# A nanobody on the strands and loops of a LytTR family regulator

The surface covered by the binder was a patch of beta strands and neighbouring loops on a LytTR family transcriptional regulator from a Flavobacteriales bacterium. It mixed hydrophobic side chains with basic ones and exposed backbone. The binder was a nanobody of 116 residues, numbered here sequentially, as is the target.

Target sequence: MQPIFIHTGKHFQRLELSEVLWVEALKDYILLYTNDTRYIVNRTMKEIEKKLMPYNFCRVHRSFIVNMSHISAIHSTSLMLGDQKEIPIGKMYRELLLDRVKKL

Starting nanobody: QVQLVESGGGLVQPGGRLRLSCAASGFTSDIILMQWYRQSPGTERELVAAIIMDSGSTDYGDSVKGRFTISRDNAKTTVYLEMNSLKPEDTATYYCSAFSGQIEYWGRGTQVTVSS

Computed backbone of the complex, before any changes:
């Protein structure tokens, strides 16, 4: 797995993608959320979606990308990451999400 | 060393006004985004306001729209939160955060209490 690095202002710091739970658009920026902290990235949602797709991330809303490894439940218009974080699922994104999850 | 220091909190009556400040010092990279969050005991931390330091573009939490205003100084190292029409529900510890480089920094918080 190729390492991902973020710039701290002085150096590049390794970011473990397994620790990233979801990605959220904020104006001209992208926020990467982990359990402990957030990171800001100057990229578009489209660019981040492409970079993260090989690492089991899925765009579920025009403003949200989730790490599918952290999804605990999928509801009709939202999903849960763990037991407390609810992410909306955009109408145009729901089928793509359901096609990528394994169902028994 | 990097510091974010909130000030301006206190006790105020419902309908009152307060102005919070968050002063940033010691940063070696430009500050990209500053935010105000608040938290009451037993609740999740809630976004109050955000400002992109370069453009001045702002955003607000739904519960404070129209009552609170975020702004910044000319040096882009201090942000302010003008809090109008305060309600008991606004009682919380208010925290300042800043993104410099790609990482986030937090202040220690300042208490705002709105008592009837």
């Amino acid at each position: 797995m190729q390492p991902i690095f973020i710039h701290t202002g002085k150096h590049f710091q390794r970011l473990e993608l397994s620790e990233v739970l979801w990605v959220e658009a904020l104006k001209d920026y992208i926020l990467l959320y982990t359990n402990d902290t957030r990171y800001i990235v100057n990229r578009t949602m489209k660019e981040i979606e492409k970079k993260l797709m090989p690492y089991n991330f899925c765009r579920v809303h025009r403003s949200f990308i989730v790490n599918m490894s952290h999804i605990s439940a999928i509801h009709s218009t939202s999903l849960m990451l763990g037991d407390q974080k609810e992410i909306p699922i955009g109408k145009m994104y729901r089928e793509l999400l359901l096609d990528r999850v394994k169902k028994l | 060393q990097v510091q974010l220091v909130e000030s301006g909190g206190g006790l105020v009556q419902p309908g009152g006004r307060l102005r919070l400040s968050c002063a940033a010092s010691g940063f070696t990279s430009d500050i990209i985004l500053m935010q105000w969050y608040r938290q009451s005991p037993g609740t999740e931390r809630e976004l109050v306001a955000a400002i992109i330091m370069d453009s001045g573009s702002t955003d607000y939490g739904d519960s404070v729209k129209g009552r609170f205003t975020i702004s910044r100084d000319n040096a882009k190292t201090t942000v302010y939160l003008e809090m109008n029409s305060l309600k008991p529900e606004d009682t919380a510890t208010y925290y300042c955060s800043a993104f410099s480089g790609q990482i986030e920094y937090w202040g220690r918080g300042t208490q705002v209490t709105v008592s009837s």

Nothing was measured in a laboratory: every structure and every effect came from computation. Each candidate was made from, and compared with, the parent sequence, meaning the best design up to that point.

## CDR3 along the target's strands

The first candidate changed binder glutamine 102 to threonine, and the computed effect relative to the parent sequence was negative for binding. Gln102 had rested against target Ile6, His7 and Ile40, hydrogen bonding to the backbone of His7 and Ile40 through both its main chain and its side chain. The candidate had no reliable placement on the target. The shorter, branched threonine probably could not reach those backbone groups.

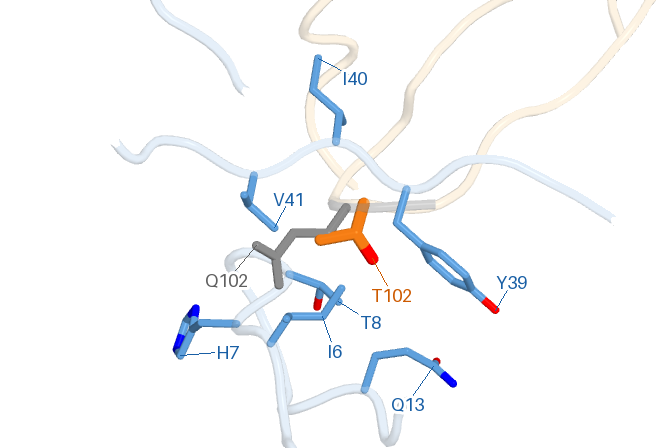
Glutamine 102 to threonine near target Ile6, His7 and Ile40, with the old side chain gray, the new one orange and target residues blue. Only one of the repeated predictions is pictured each time, with dashes for its possible hydrogen bonds; the discussion ignores those that don't recur across predictions.

With glutamate 104 to glutamine, the nanobody was predicted to perform far worse than the parent sequence. Binder Glu104 had lain against target Arg38 and formed a salt bridge with it. Glutamine has nearly the same shape but no charge, so losing that bridge plausibly explains why no convincing complex emerged.

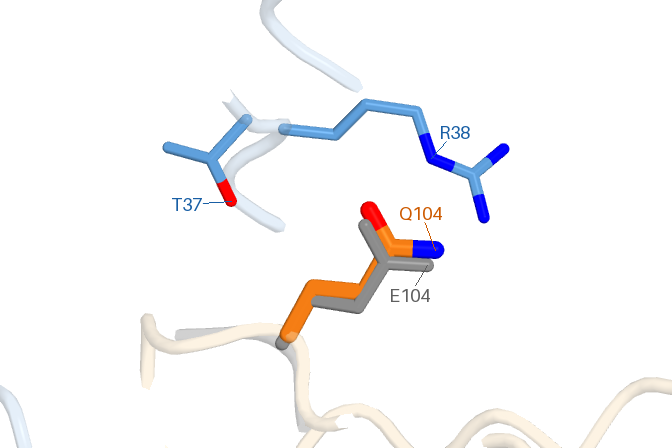
Glutamate 104 to glutamine, overlaid on the parent's pose, with target Thr37 and Arg38.

## The target loop around Gly9

The next candidate combined threonine 28 to aspartate with glycine 101 to tyrosine, and its predicted affinity improved. Binder Gly101 had only grazed the target, whereas Tyr101 lay against target His7, Thr8 and Gly9. Binder Thr28 had touched target Lys10, but Asp28 made no consistent contact, and binder Gln102 no longer packed against target Ile40. A flat ring covering the loop was an appealing explanation, although neither mutation was tested alone. Both entered the parent sequence.

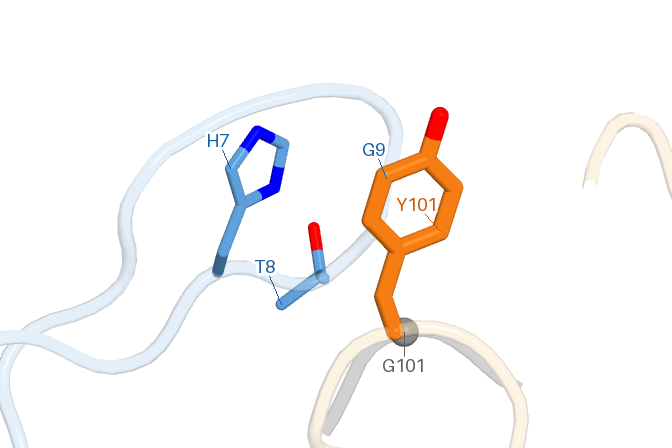
Glycine 101 to tyrosine beside target His7, Thr8 and Gly9.

Tyrosine 101 to arginine was predicted to be highly detrimental to binding. The ring's contacts with target His7, Thr8 and Gly9 gave way to an uncertain arrangement of the two proteins. A flexible, positive side chain may have been a poor match for a loop that also carried target Lys10.

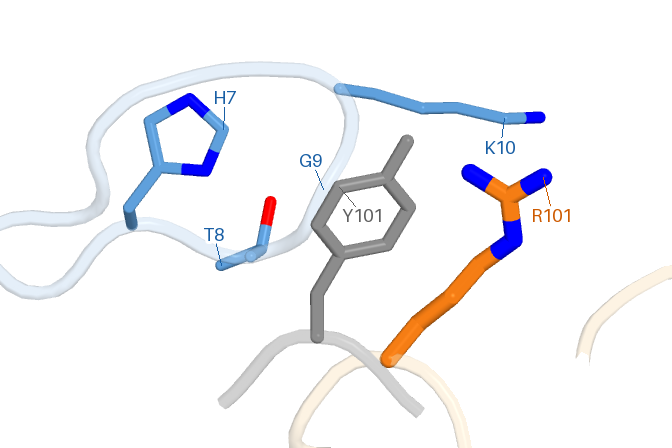
Tyrosine 101 to arginine beside target His7, Thr8, Gly9 and Lys10.

## The hydrophobic patch around target Ile40

Leucine 33 to phenylalanine, together with phenylalanine 99 to leucine, appeared in the model to impair binding severely. Binder Leu33 had met target Leu26 and Ile40, while binder Phe99 had covered target Leu31, Arg38, Tyr39 and Ile40. After the exchange, the nanobody could not be placed with confidence. The composition was unchanged, which suggested that the location of the ring mattered.

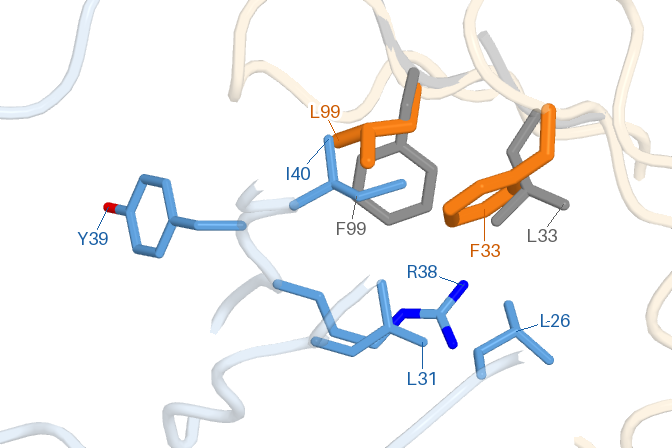
Leucine 33 to phenylalanine and phenylalanine 99 to leucine, overlaid on the parent's pose, with target Leu26, Leu31 and Ile40.

Computed against the parent sequence, phenylalanine 99 to tyrosine was strongly negative for binding. A single added hydroxyl left the complex without a dependable geometry. The ring's site among target Leu31, Arg38, Tyr39 and Ile40 may have offered neither room nor a hydrogen-bonding partner for it.

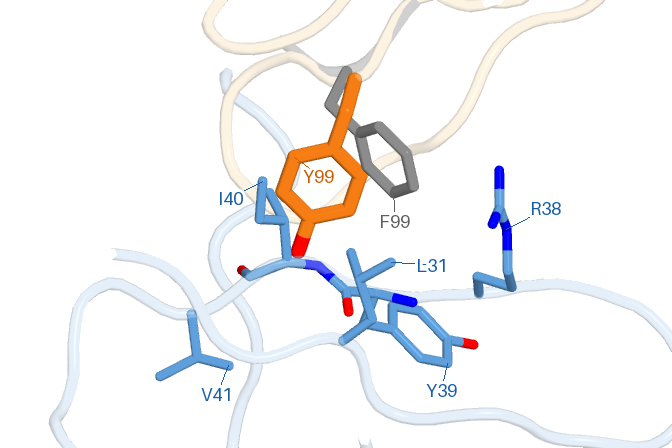
Phenylalanine 99 to tyrosine, overlaid on the parent's pose, with target Leu31, Arg38, Tyr39 and Ile40.

The candidate carrying leucine 33 to phenylalanine and phenylalanine 99 to valine was expected to perform far worse than the parent sequence. No trustworthy pose replaced the original packing around target Ile40. Valine could have left a gap and phenylalanine could have crowded target Leu26, but the two effects could not be separated.

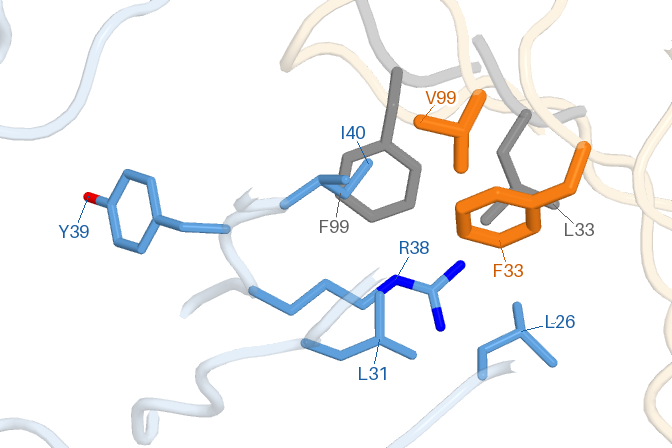
Leucine 33 to phenylalanine and phenylalanine 99 to valine near target Leu26, Leu31 and Ile40.

## CDR2 and CDR1 near target Leu26 and Tyr29

For serine 57 to tryptophan, the predicted affinity improved. Binder Ser57 had hydrogen bonded to target Lys27. Trp57 instead lay against both Leu26 and Lys27 of the target, and binder Ile52 gained a contact with Leu26. A broad indole ring can cover a leucine and the hydrocarbon stem of a lysine, which probably outweighed an exposed hydrogen bond. Trp57 joined Asp28 and Tyr101 in the parent sequence.

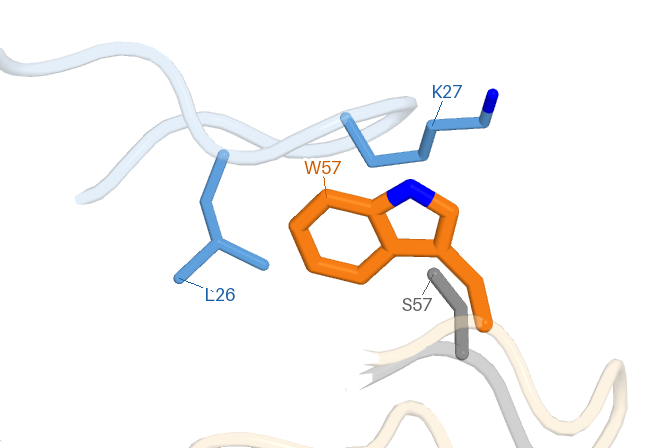
Serine 57 to tryptophan beside target Leu26 and Lys27.

Leucine 33 to tyrosine was, by prediction, very harmful to binding. Tyr33 kept the leucine's contacts with target Leu26 and Ile40, reached target Leu31 and Arg38, and hydrogen bonded to Arg38. These added contacts did not explain the result, though the larger ring may have crowded the patch.

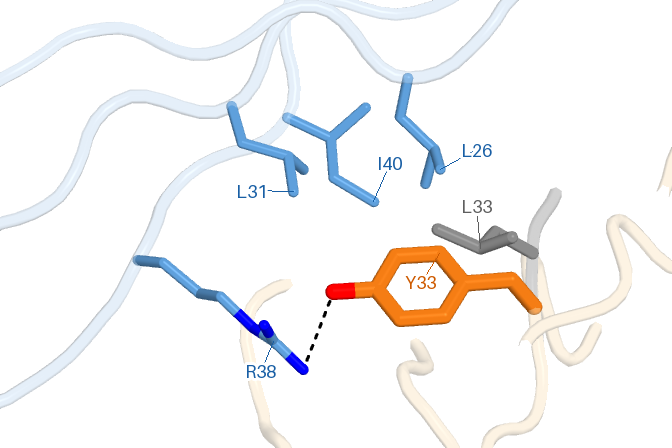
Leucine 33 to tyrosine among target Leu26, Leu31, Arg38 and Ile40.

Isoleucine 32 to phenylalanine appeared to weaken modelled binding greatly. Both side chains touched target Tyr29 and Ile40. Elsewhere, binder Ile52 lost target Leu26, while binder Ile103 and Glu104 gained packing against target Ile6 and Arg38, respectively. The bulkier ring may have shifted the nanobody, but the contacts gave no clear cause.

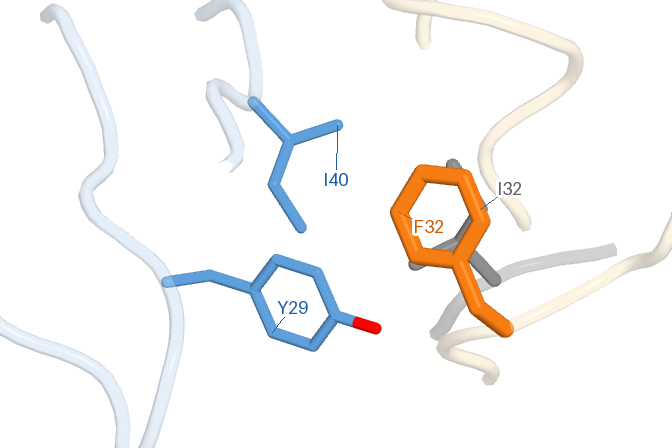
Isoleucine 32 to phenylalanine beside target Tyr29 and Ile40.

## Across the CDR2 and CDR3 contacts

Tryptophan 57 to lysine with tyrosine 101 to glycine gave a computed effect that was strongly negative for binding. Binder Lys57 traded the packing on target Leu26 and Lys27 for a salt bridge with target Asp28, and the binder's own Asp28 paired with target Lys10. Binder Gly101 made only glancing contacts, and binder Ile52 lost target Leu26. The new exposed charge pairs apparently could not make up for removing both rings.

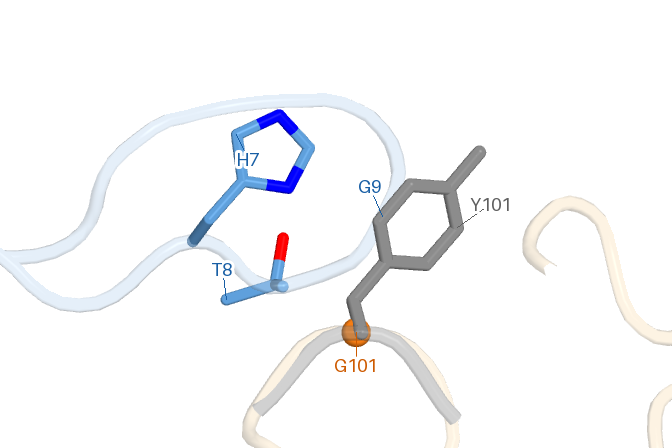
Tyrosine 101 to glycine beside target His7, Thr8 and Gly9.

With phenylalanine 99 to methionine and glutamate 104 to leucine, the predicted performance fell far below that of the parent sequence. The binder lost both the ring over target Leu31 and Ile40 and the charge paired with target Arg38, and its position became uncertain. Either loss could have been responsible.

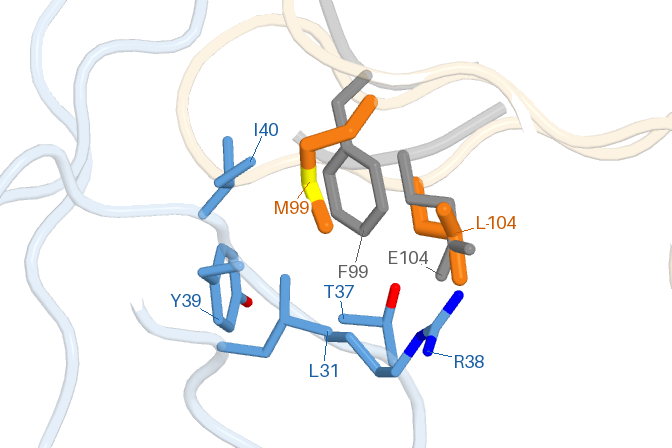
Phenylalanine 99 to methionine and glutamate 104 to leucine, overlaid on the parent's pose, with target Leu31, Arg38 and Ile40.

Glutamine 102 to tyrosine, paired with tyrosine 105 to histidine, left the predicted affinity badly compromised. Binder Tyr102 packed against target Ile6, His7, Ile40 and Val41 but made none of the glutamine's hydrogen bonds. His105 lost the tyrosine's faint touch on target Thr8. Binder Glu104 gained packing on target Arg38, while binder Ile52 and Tyr101 lost target Leu26 and His7, respectively. Together with the threonine result, this suggested that the hydrogen bonds mattered, although His105 may have contributed.

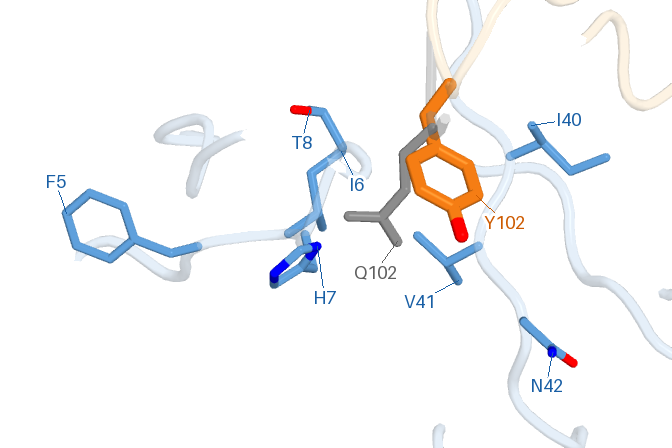
Glutamine 102 to tyrosine near target Ile6, His7, Ile40 and Val41.

Glutamate 104 to aspartate was predicted to be very damaging to binding. The negative charge remained, yet no credible complex was obtained. Aspartate is one methylene shorter, so the salt bridge to target Arg38 seemed to depend on reach as well as charge.

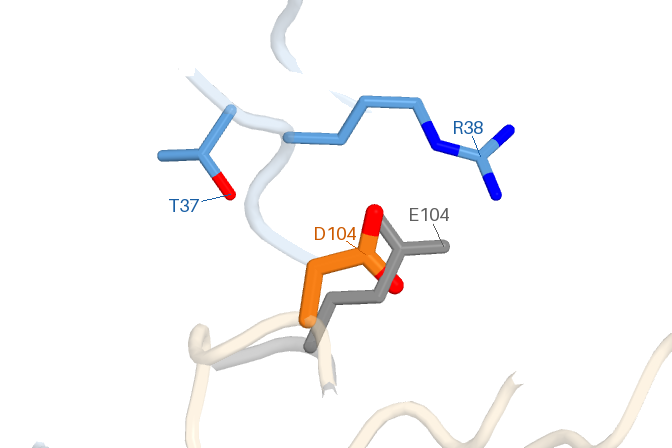
Glutamate 104 to aspartate, overlaid on the parent's pose, with target Thr37 and Arg38.

Tryptophan 57 to glutamate with tyrosine 101 to histidine appeared, in the computation, to impair binding greatly. The parent's rings had covered target Leu26 and Lys27 on one side and His7, Thr8 and Gly9 on the other, whereas this candidate had no well-defined pose. Both replacements were smaller and more polar, and neither could be singled out.

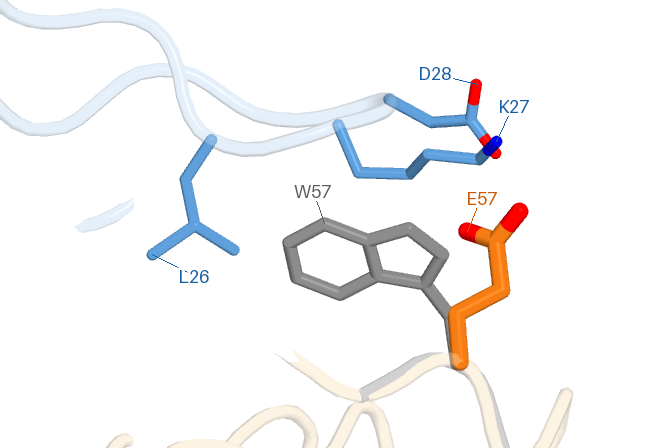
Tryptophan 57 to glutamate, overlaid on the parent's pose, with target Leu26, Lys27 and Asp28.

## The neighbourhood of target Arg38

Phenylalanine 99 to leucine, now on its own, was computed to be strongly negative for binding. The model could not settle on a placement, even with binder Leu33 intact. Hydrophobicity alone therefore seemed insufficient where the flat ring had spanned target Leu31, Arg38, Tyr39 and Ile40.

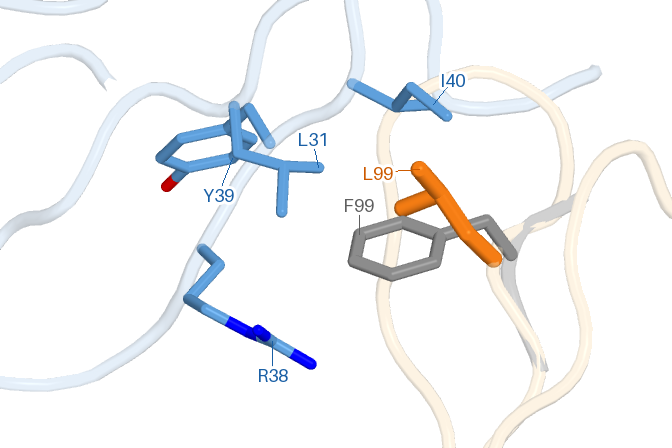
Phenylalanine 99 to leucine, overlaid on the parent's pose, with target Leu31, Arg38, Tyr39 and Ile40.

The glutamate 104 to tyrosine form was expected to perform far worse than the parent sequence. Aromatic rings can stack on arginine, but no reliable arrangement replaced the salt bridge to target Arg38. This again pointed to a need for a carboxylate at the right distance.

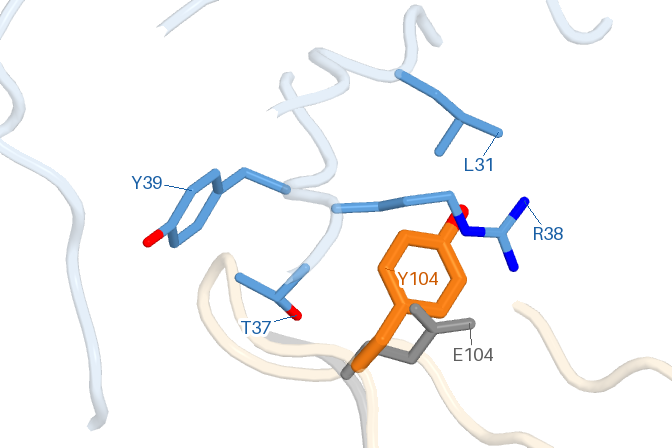
Glutamate 104 to tyrosine, overlaid on the parent's pose, with target Leu31, Thr37, Arg38 and Tyr39.

For serine 97 to tyrosine, the predicted affinity was severely compromised. Binder Ser97 had only brushed target Arg38, yet its replacement left the docking uncertain. A large ring may have intruded where binder Gln35, Tyr37 and Glu104 converged on that arginine.

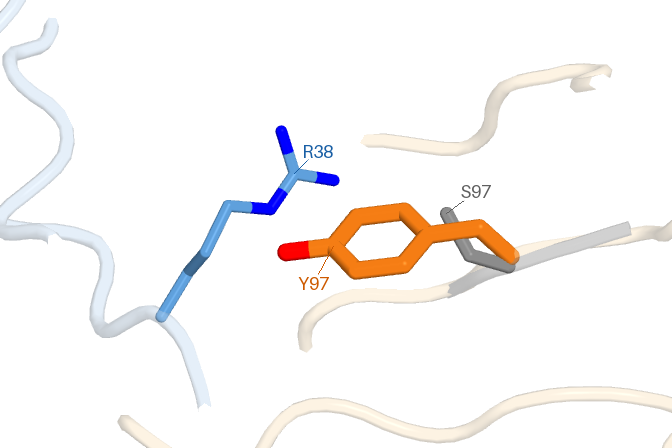
Serine 97 to tyrosine beside target Arg38.

## The interface as a whole

The best design carried threonine 28 to aspartate, serine 57 to tryptophan and glycine 101 to tyrosine. It was predicted to bind far better than the starting nanobody, with a confidently modelled interface.

Final nanobody: QVQLVESGGGLVQPGGRLRLSCAASGFDSDIILMQWYRQSPGTERELVAAIIMDSGWTDYGDSVKGRFTISRDNAKTTVYLEMNSLKPEDTATYYCSAFSYQIEYWGRGTQVTVSS

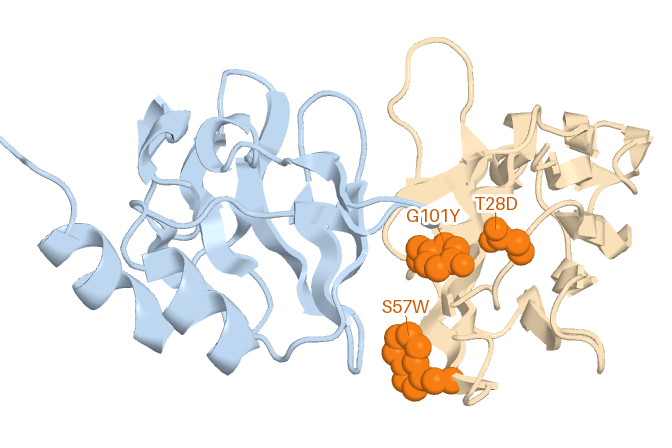
The final complex, with the target pale blue, the binder pale orange and the side chains that differ from the start as orange spheres.

At the centre, the predictions favored aliphatic binder residues at 32 and 33 and phenylalanine at 99, gathered around target Ile40. They favored glutamate at binder position 104 for target Arg38, which also hydrogen bonded to binder Gln35 and Tyr37, and glutamine at 102 for the backbone of target His7 and Ile40. At the edges, they favored tryptophan at 57 over target Leu26 and Lys27, supported by binder Ile52, and probably tyrosine at 101 over target His7, Thr8 and Gly9, although its gain was never separated from that of binder Asp28.

The predictions argued against aromatic rings at binder positions 32, 33 and 97, a positive charge at 101, and trading the outer rings for smaller or charged side chains. They also argued against even conservative substitutions at 99 and 104, where this target appeared to want a closely matched shape and reach.